# Swapping side chains in a minibinder for a WD40 repeat protein

The target is a WD40 repeat domain-containing protein from Alphaproteobacteria.

Target sequence: MITAGGDGLIRSTDPSGQSDTLLKPDNSWLDVLLYHEATDQIAVISGKHVLLFPSTKPDQYVRYRSLRTPNSIAMCAAGDFLAIGHSAGVSLFRTNEPEEPWQEFPCGGGPVSVALSPAGGFLFAGLSEPALAGWRLADGQGFRMGGYPGKPKQLVWHDQGRVLLTSGGPALLAWPMVGPNGNMSAGPMGQAAGVYRPRLGLVTAVACHGQRAAVGWSDGGVDVIDLETGQSRHLAGPKPRDTLDQDPRALTAGIISLSFRADGRQLAWLGETGKYGTAGI

Starting binder: MTKEEIVEKAKEYLKKYGYDVDDYDVFSIPSGDVHSVMFTNEDEMIYNLVKADGNFEVLEVEKFEL

Co-folded model of the target and the binder:
Amino acid sequence: MITAGGDGLIRSTDPSGQSDTLLKPDNSWLDVLLYHEATDQIAVISGKHVLLFPSTKPDQYVRYRSLRTPNSIAMCAAGDFLAIGHSAGVSLFRTNEPEEPWQEFPCGGGPVSVALSPAGGFLFAGLSEPALAGWRLADGQGFRMGGYPGKPKQLVWHDQGRVLLTSGGPALLAWPMVGPNGNMSAGPMGQAAGVYRPRLGLVTAVACHGQRAAVGWSDGGVDVIDLETGQSRHLAGPKPRDTLDQDPRALTAGIISLSFRADGRQLAWLGETGKYGTAGI
Amino acid sequence: MTKEEIVEKAKEYLKKYGYDVDDYDVFSIPSGDVHSVMFTNEDEMIYNLVKADGNFEVLEVEKFEL
């Protein structure tokens, strides 16, 4: 297991529970860690750099320098492109050409998250304004979806990149990338977002596995949604509009992250207070 | 059309069908000419899918209990 702690260290834990320190970035705190499963690489933010390295050989890292402090990172499925979000926009690198960005995407509104579609066709940034900004990479066409009540800090691909799931709404929002005529390059412009599981509060965390999405809420609720049928299952935290002996004003802290086990049969989550939970799916 | 005009026309549409949402919180998220207009209070969300391409057309209305 590979973990990043608040002390700025990245650790490996063997089956016996013994931990070794894999990497000591310069004395900065680690804010973002990305594991790229297809290439077995780890990307981390360290100061004004992103470091990319094989999970078993952290001393063989490549550095990508950002002129603005990075706050988010994403990679396409092949691992040949790396997107770095920062206060002035998004810098897109070819991973084998770390000297200069392949392309810059200037963007106002305060990027706080970034997503790069698995095939590398679409790039999105969540904005603190709040809004969602995006680009079709083939021609650079930009698009912007304002009116989010909260920041879309988590951007998660579904259906091999055909759908983008976003946090920040009063429901899980699902943006289609494929047009109504099957145009694989259409993007979301002129298409409705899908709306799943509206609830008092805001979506604060999203995960996806197969046809299911897990959603964490600002009140501490955790739900799983079948994206094909729209049916949902409450797993933890306050229930919406429940007549049981449960006080909505005694809400726990919001959910900050969710993760499915690789087989999709278990979900884990972390709340703002450091409490965590798990449930069988 | 502006976001404000779209919201007001969506309210007028809902009022014709017996829904008064004047006091609801509103969230309108555009994608080109298509808007997802969501009216919420403590009890429910009323979702309107709207096309505003020079004309105003409600494509879908859905009610969610919260």

All structures and binding outcomes here are predictions, with no measurements behind them.

Variant 1. I29K vs. the starting design: predicted to be weaker. The binder's Ile29, on its first strand, rests against target Gly147, Tyr148 and Trp175. With lysine, the binder cannot be placed reliably, plausibly because a charge suits this largely nonpolar patch poorly.

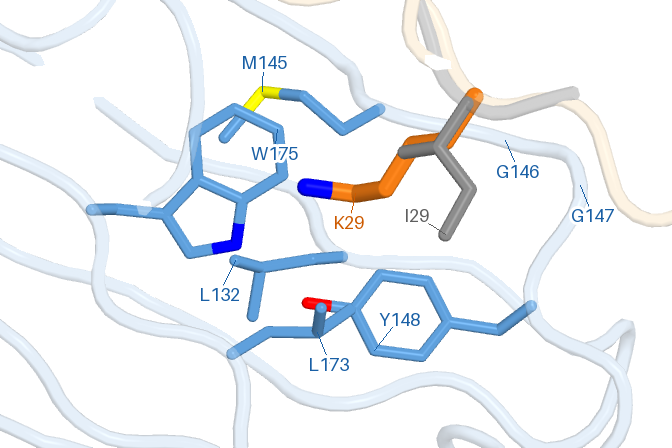
I29K laid onto the earlier pose, with the old side chain gray, the new one orange and target residues, including Tyr148 and Trp175, blue. Here and below, any dashes link polar atoms that lie close in one sampled model; a bond that most other predictions lack is treated as absent in the text.

Variant 2. With S31L, the binder is expected to bind less tightly. Its Ser31 touches target Trp175 and hydrogen-bonds to the target backbone at Pro188, Gly190 and Gln191. Leucine's side chain cannot form such bonds, a likely cause, though this variant's binding position is uncertain.

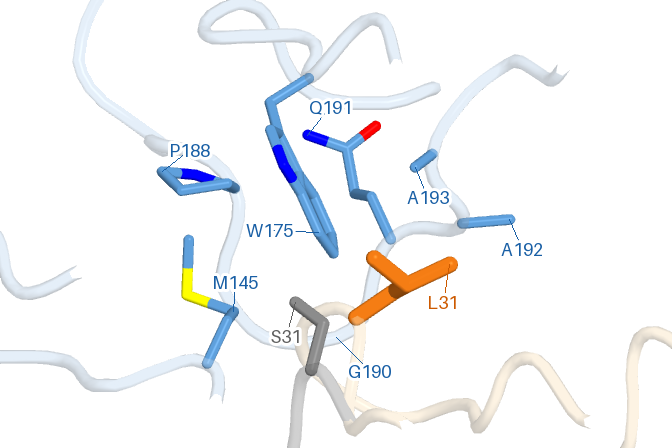
S31L laid onto the earlier pose, near target Trp175, Pro188, Gly190 and Gln191.

Variant 3. When F27Q is introduced, predicted binding improves, making this the best design so far. Glutamine meets target Pro149 and Pro170, just as phenylalanine did. Elsewhere, binder Thr40 gains contact with target Leu200, and binder Glu42 with target Leu244, so the benefit may be indirect.

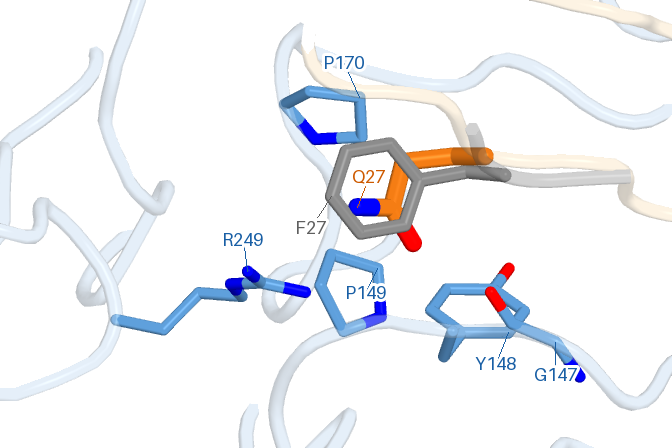
F27Q beside target Pro149 and Pro170.

Variant 4. Should P30T be added to the Gln27 design, the target is expected to be held more weakly. Binder Pro30 lies against target Gly146. The threonine version yields no dependable model of the complex, so contacts cannot explain the drop.

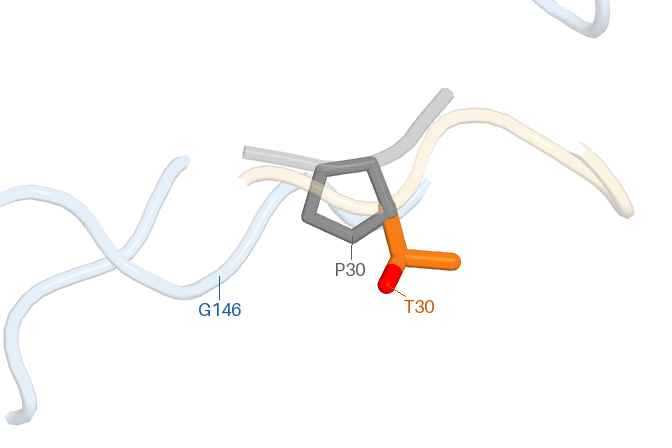
P30T laid onto the earlier pose, next to target Gly146.

Variant 5. Q27F with S28V vs. the best design so far: stronger in the prediction, and both are kept. The restored binder Phe27 still meets target Pro149 and Pro170, while Val28, like serine before it, only grazes target Gly146 and Gly147. Contacts with target Tyr148 and Leu200 are lost elsewhere. S28V is now the only difference from the start, which points to valine as the helpful change, perhaps because it favors a strand conformation.

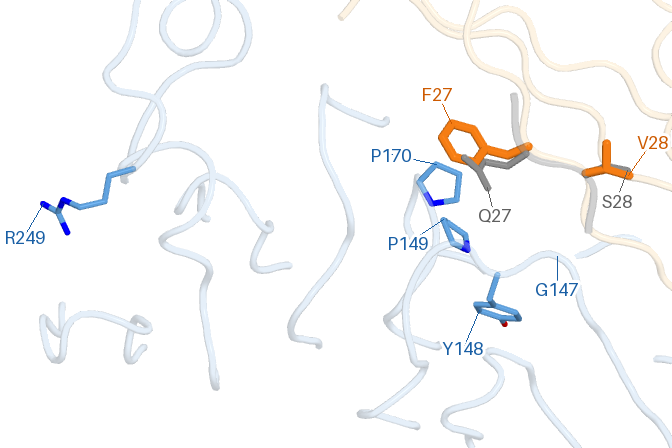
Q27F and S28V near target Gly147, Pro149 and Pro170.

Variant 6. With I29M, the binder is expected to bind far less tightly. Its Ile29 sits against target Gly147 and Trp175, and the methionine version has no trustworthy placement. Both side chains are hydrophobic, so shape probably matters here.

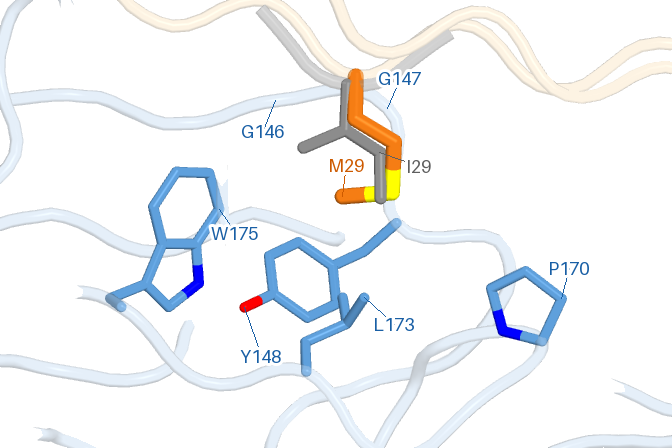
I29M among target Gly147, Leu173 and Trp175.

Variant 7. When I29V is introduced into the best design so far, computed binding is greatly weakened. The binder's position is again unresolved. Valine keeps isoleucine's branching but is one carbon smaller, and may fail to fill the space beside target Trp175.

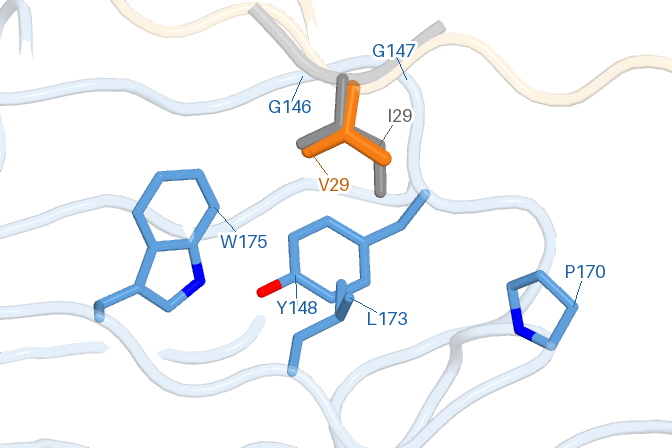
I29V with target Gly147, Leu173 and Trp175.

Variant 8. Should V28Y and S31M be adopted together, the predicted hold on the target is far weaker. Binder Val28 scarcely reaches the target, whereas Ser31 hydrogen-bonds to a target loop in a way methionine's side chain cannot copy. That makes S31M a suspect, but with paired swaps and no reliable structure, the blame cannot be assigned.

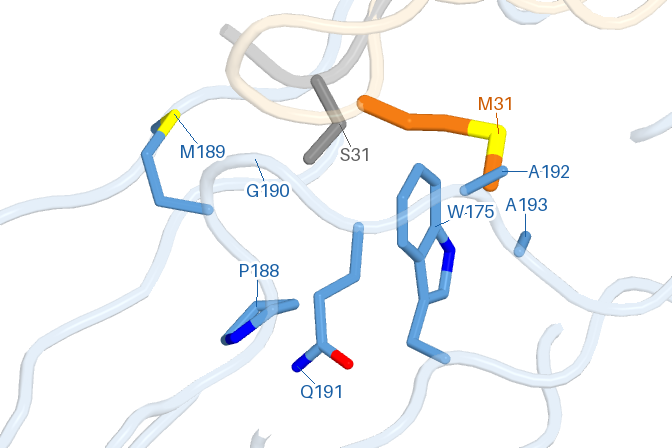
S31M laid onto the earlier pose, near target Trp175, Pro188 and Gly190.

Variant 9. P30T vs. the best design so far: predicted to be far stronger, and it is carried forward. Where proline merely touched target Gly146, binder Thr30 makes a backbone-to-backbone hydrogen bond with it, although binder Ser31 loses its bond to target Gln191. Proline lacks a backbone NH, so replacing it plausibly lets the strand pair with the target. The same swap hurt alongside binder Gln27 and Ser28, so its value appears to depend on its neighbors, now Phe27 and Val28.

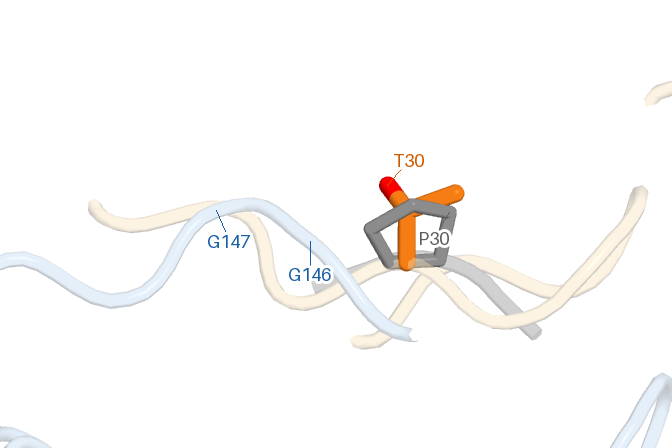
P30T beside target Gly146 and Gly147.

Variant 10. With F27I and M45I, the binder is expected to bind about as tightly. Its Ile27 retains the contacts with target Pro149 and Pro170, and its Ile45 reaches target Arg199 as well as Pro198. Binder Leu66 shifts from target Pro198 to Leu200. Exchanging these nonpolar side chains together seems tolerated, but neither swap is kept.

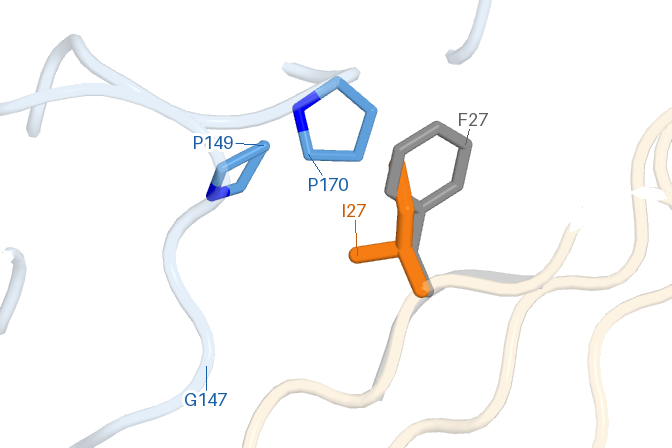
F27I near target Gly147, Pro149 and Pro170.

Variant 11. When S31L is introduced into the Thr30 design, modelled binding is sharply weakened. Leucine touches target Met145, Trp175, Pro188 and Met189, but serine's hydrogen bonds to the target backbone at Pro188 and Gly190 disappear. The added nonpolar contact apparently cannot pay for them.

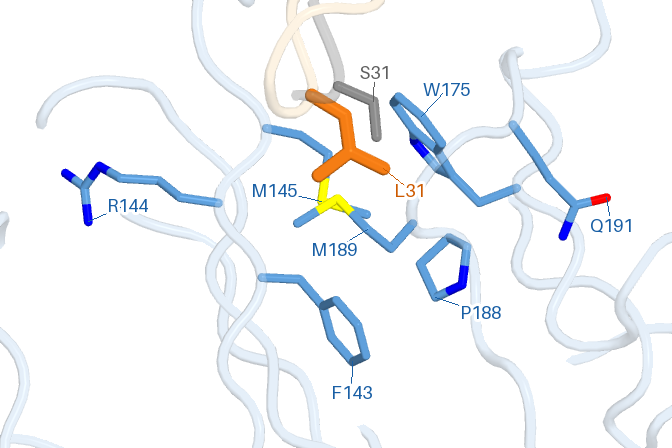
S31L among target Met145, Trp175, Pro188 and Met189.

Variant 12. Should I29M be made in the Thr30 design, the target is predicted to be held far more weakly. Binder Ile29 now nestles against target Leu173 and Trp175. Methionine keeps Leu173 and reaches target Gly147 and Tyr148, but loses Trp175, suggesting that a snug fit against that ring matters.

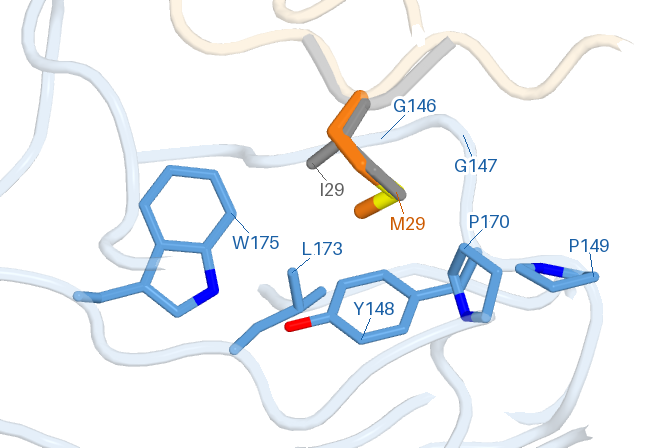
I29M near target Gly147, Tyr148, Leu173 and Trp175.

Variant 13. T40F vs. the best design so far: computed to be stronger, so the swap stays. Thr40, on the binder's second strand, only brushes target Leu200. Phenylalanine spans target Pro170, Pro198, Arg199 and Leu200, and its ring probably buries nonpolar surface that threonine left uncovered.

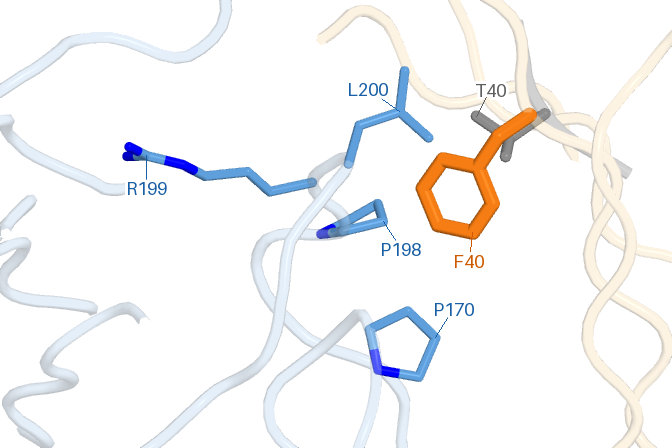
T40F with target Pro170, Pro198, Arg199 and Leu200.

Variant 14. With F40P and M45R, the binder is expected to bind much less tightly. Its Pro40 reaches only target Leu200, and its Arg45 finds no lasting partner where methionine met target Pro198. The salt bridge from binder Asp43 to target Arg241 also goes. Proline may distort the strand, and arginine may be too polar for this site, but their effects cannot be separated.

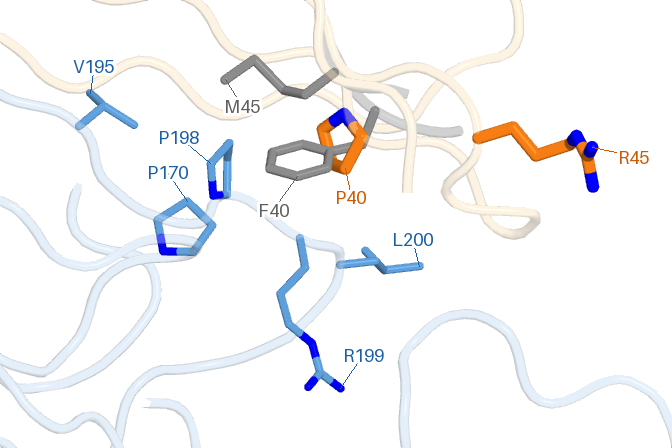
F40P and M45R near target Pro170, Pro198 and Leu200.

Variant 15. When S31N is introduced, predicted binding is essentially unchanged, and serine stays. Asparagine gives up the bonds to target Gly190 but still hydrogen-bonds to the target backbone at Pro188 and Gln191, while touching Met145 and Trp175. Its polar amide may be why it is tolerated where leucine is not.

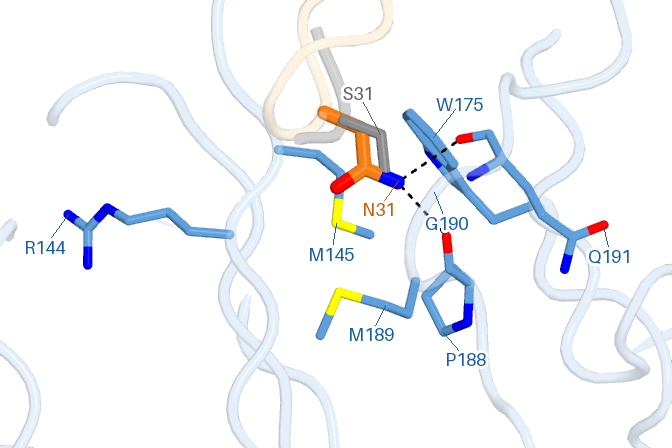
S31N among target Met145, Trp175, Pro188 and Gln191.

Variant 16. Should L66I be adopted, the target is expected to be held about equally tightly. The binder's last residue trades contact with target Pro198 for Pro240, seemingly one nonpolar contact for a comparable one. Leucine is retained.

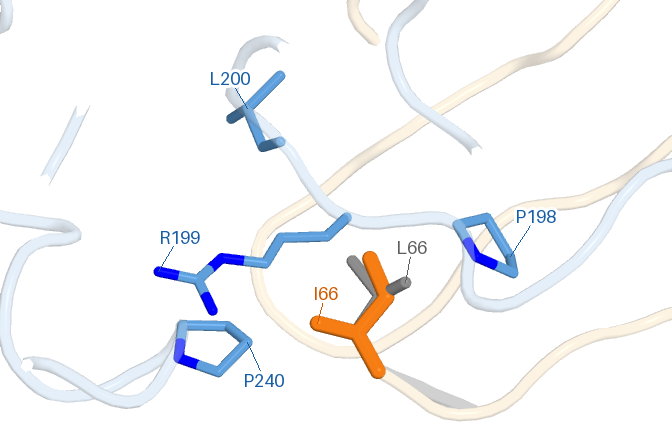
L66I near target Pro198 and Pro240.

The best design overall is variant 13, which carries S28V, P30T and T40F. It is predicted to bind far more strongly than the start, and its interface is modelled with confidence.

Final binder: MTKEEIVEKAKEYLKKYGYDVDDYDVFVITSGDVHSVMFFNEDEMIYNLVKADGNFEVLEVEKFEL

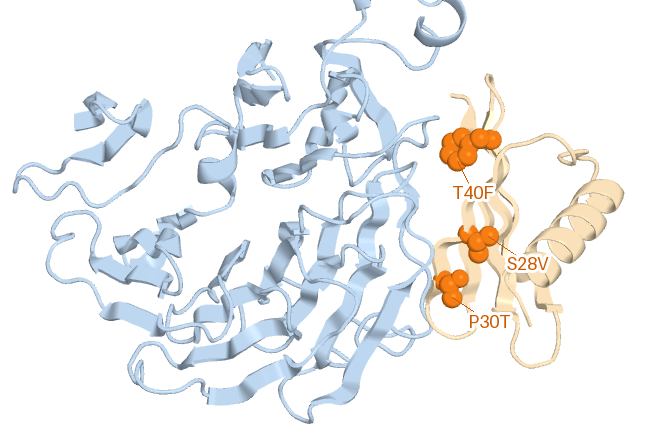
The final complex, with the target pale blue, the binder pale orange and the side chains changed from the start as orange spheres.

The predictions favor a closely fitted first strand in the binder. Position 29 prefers isoleucine against target Leu173 and Trp175. Position 31 favors a small polar side chain, serine or asparagine, that can bond to the target backbone around Pro188 to Gln191. Threonine at 30 offers a backbone hydrogen bond to target Gly146, a benefit seen with binder Phe27 and Val28 but not with Gln27 and Ser28.

They also favor nonpolar cover for target Pro170, Pro198 and Leu200, supplied by an aromatic ring at binder position 40 with a hydrophobic neighbor at 45. The final model includes a salt bridge from binder Asp43 to target Arg241, though no swap tests it directly. Binder positions 27, 45 and 66 appear more forgiving. The swaps to avoid, on these predictions, are lysine, methionine or valine at 29, leucine at 31, and the pairs V28Y with S31M and F40P with M45R.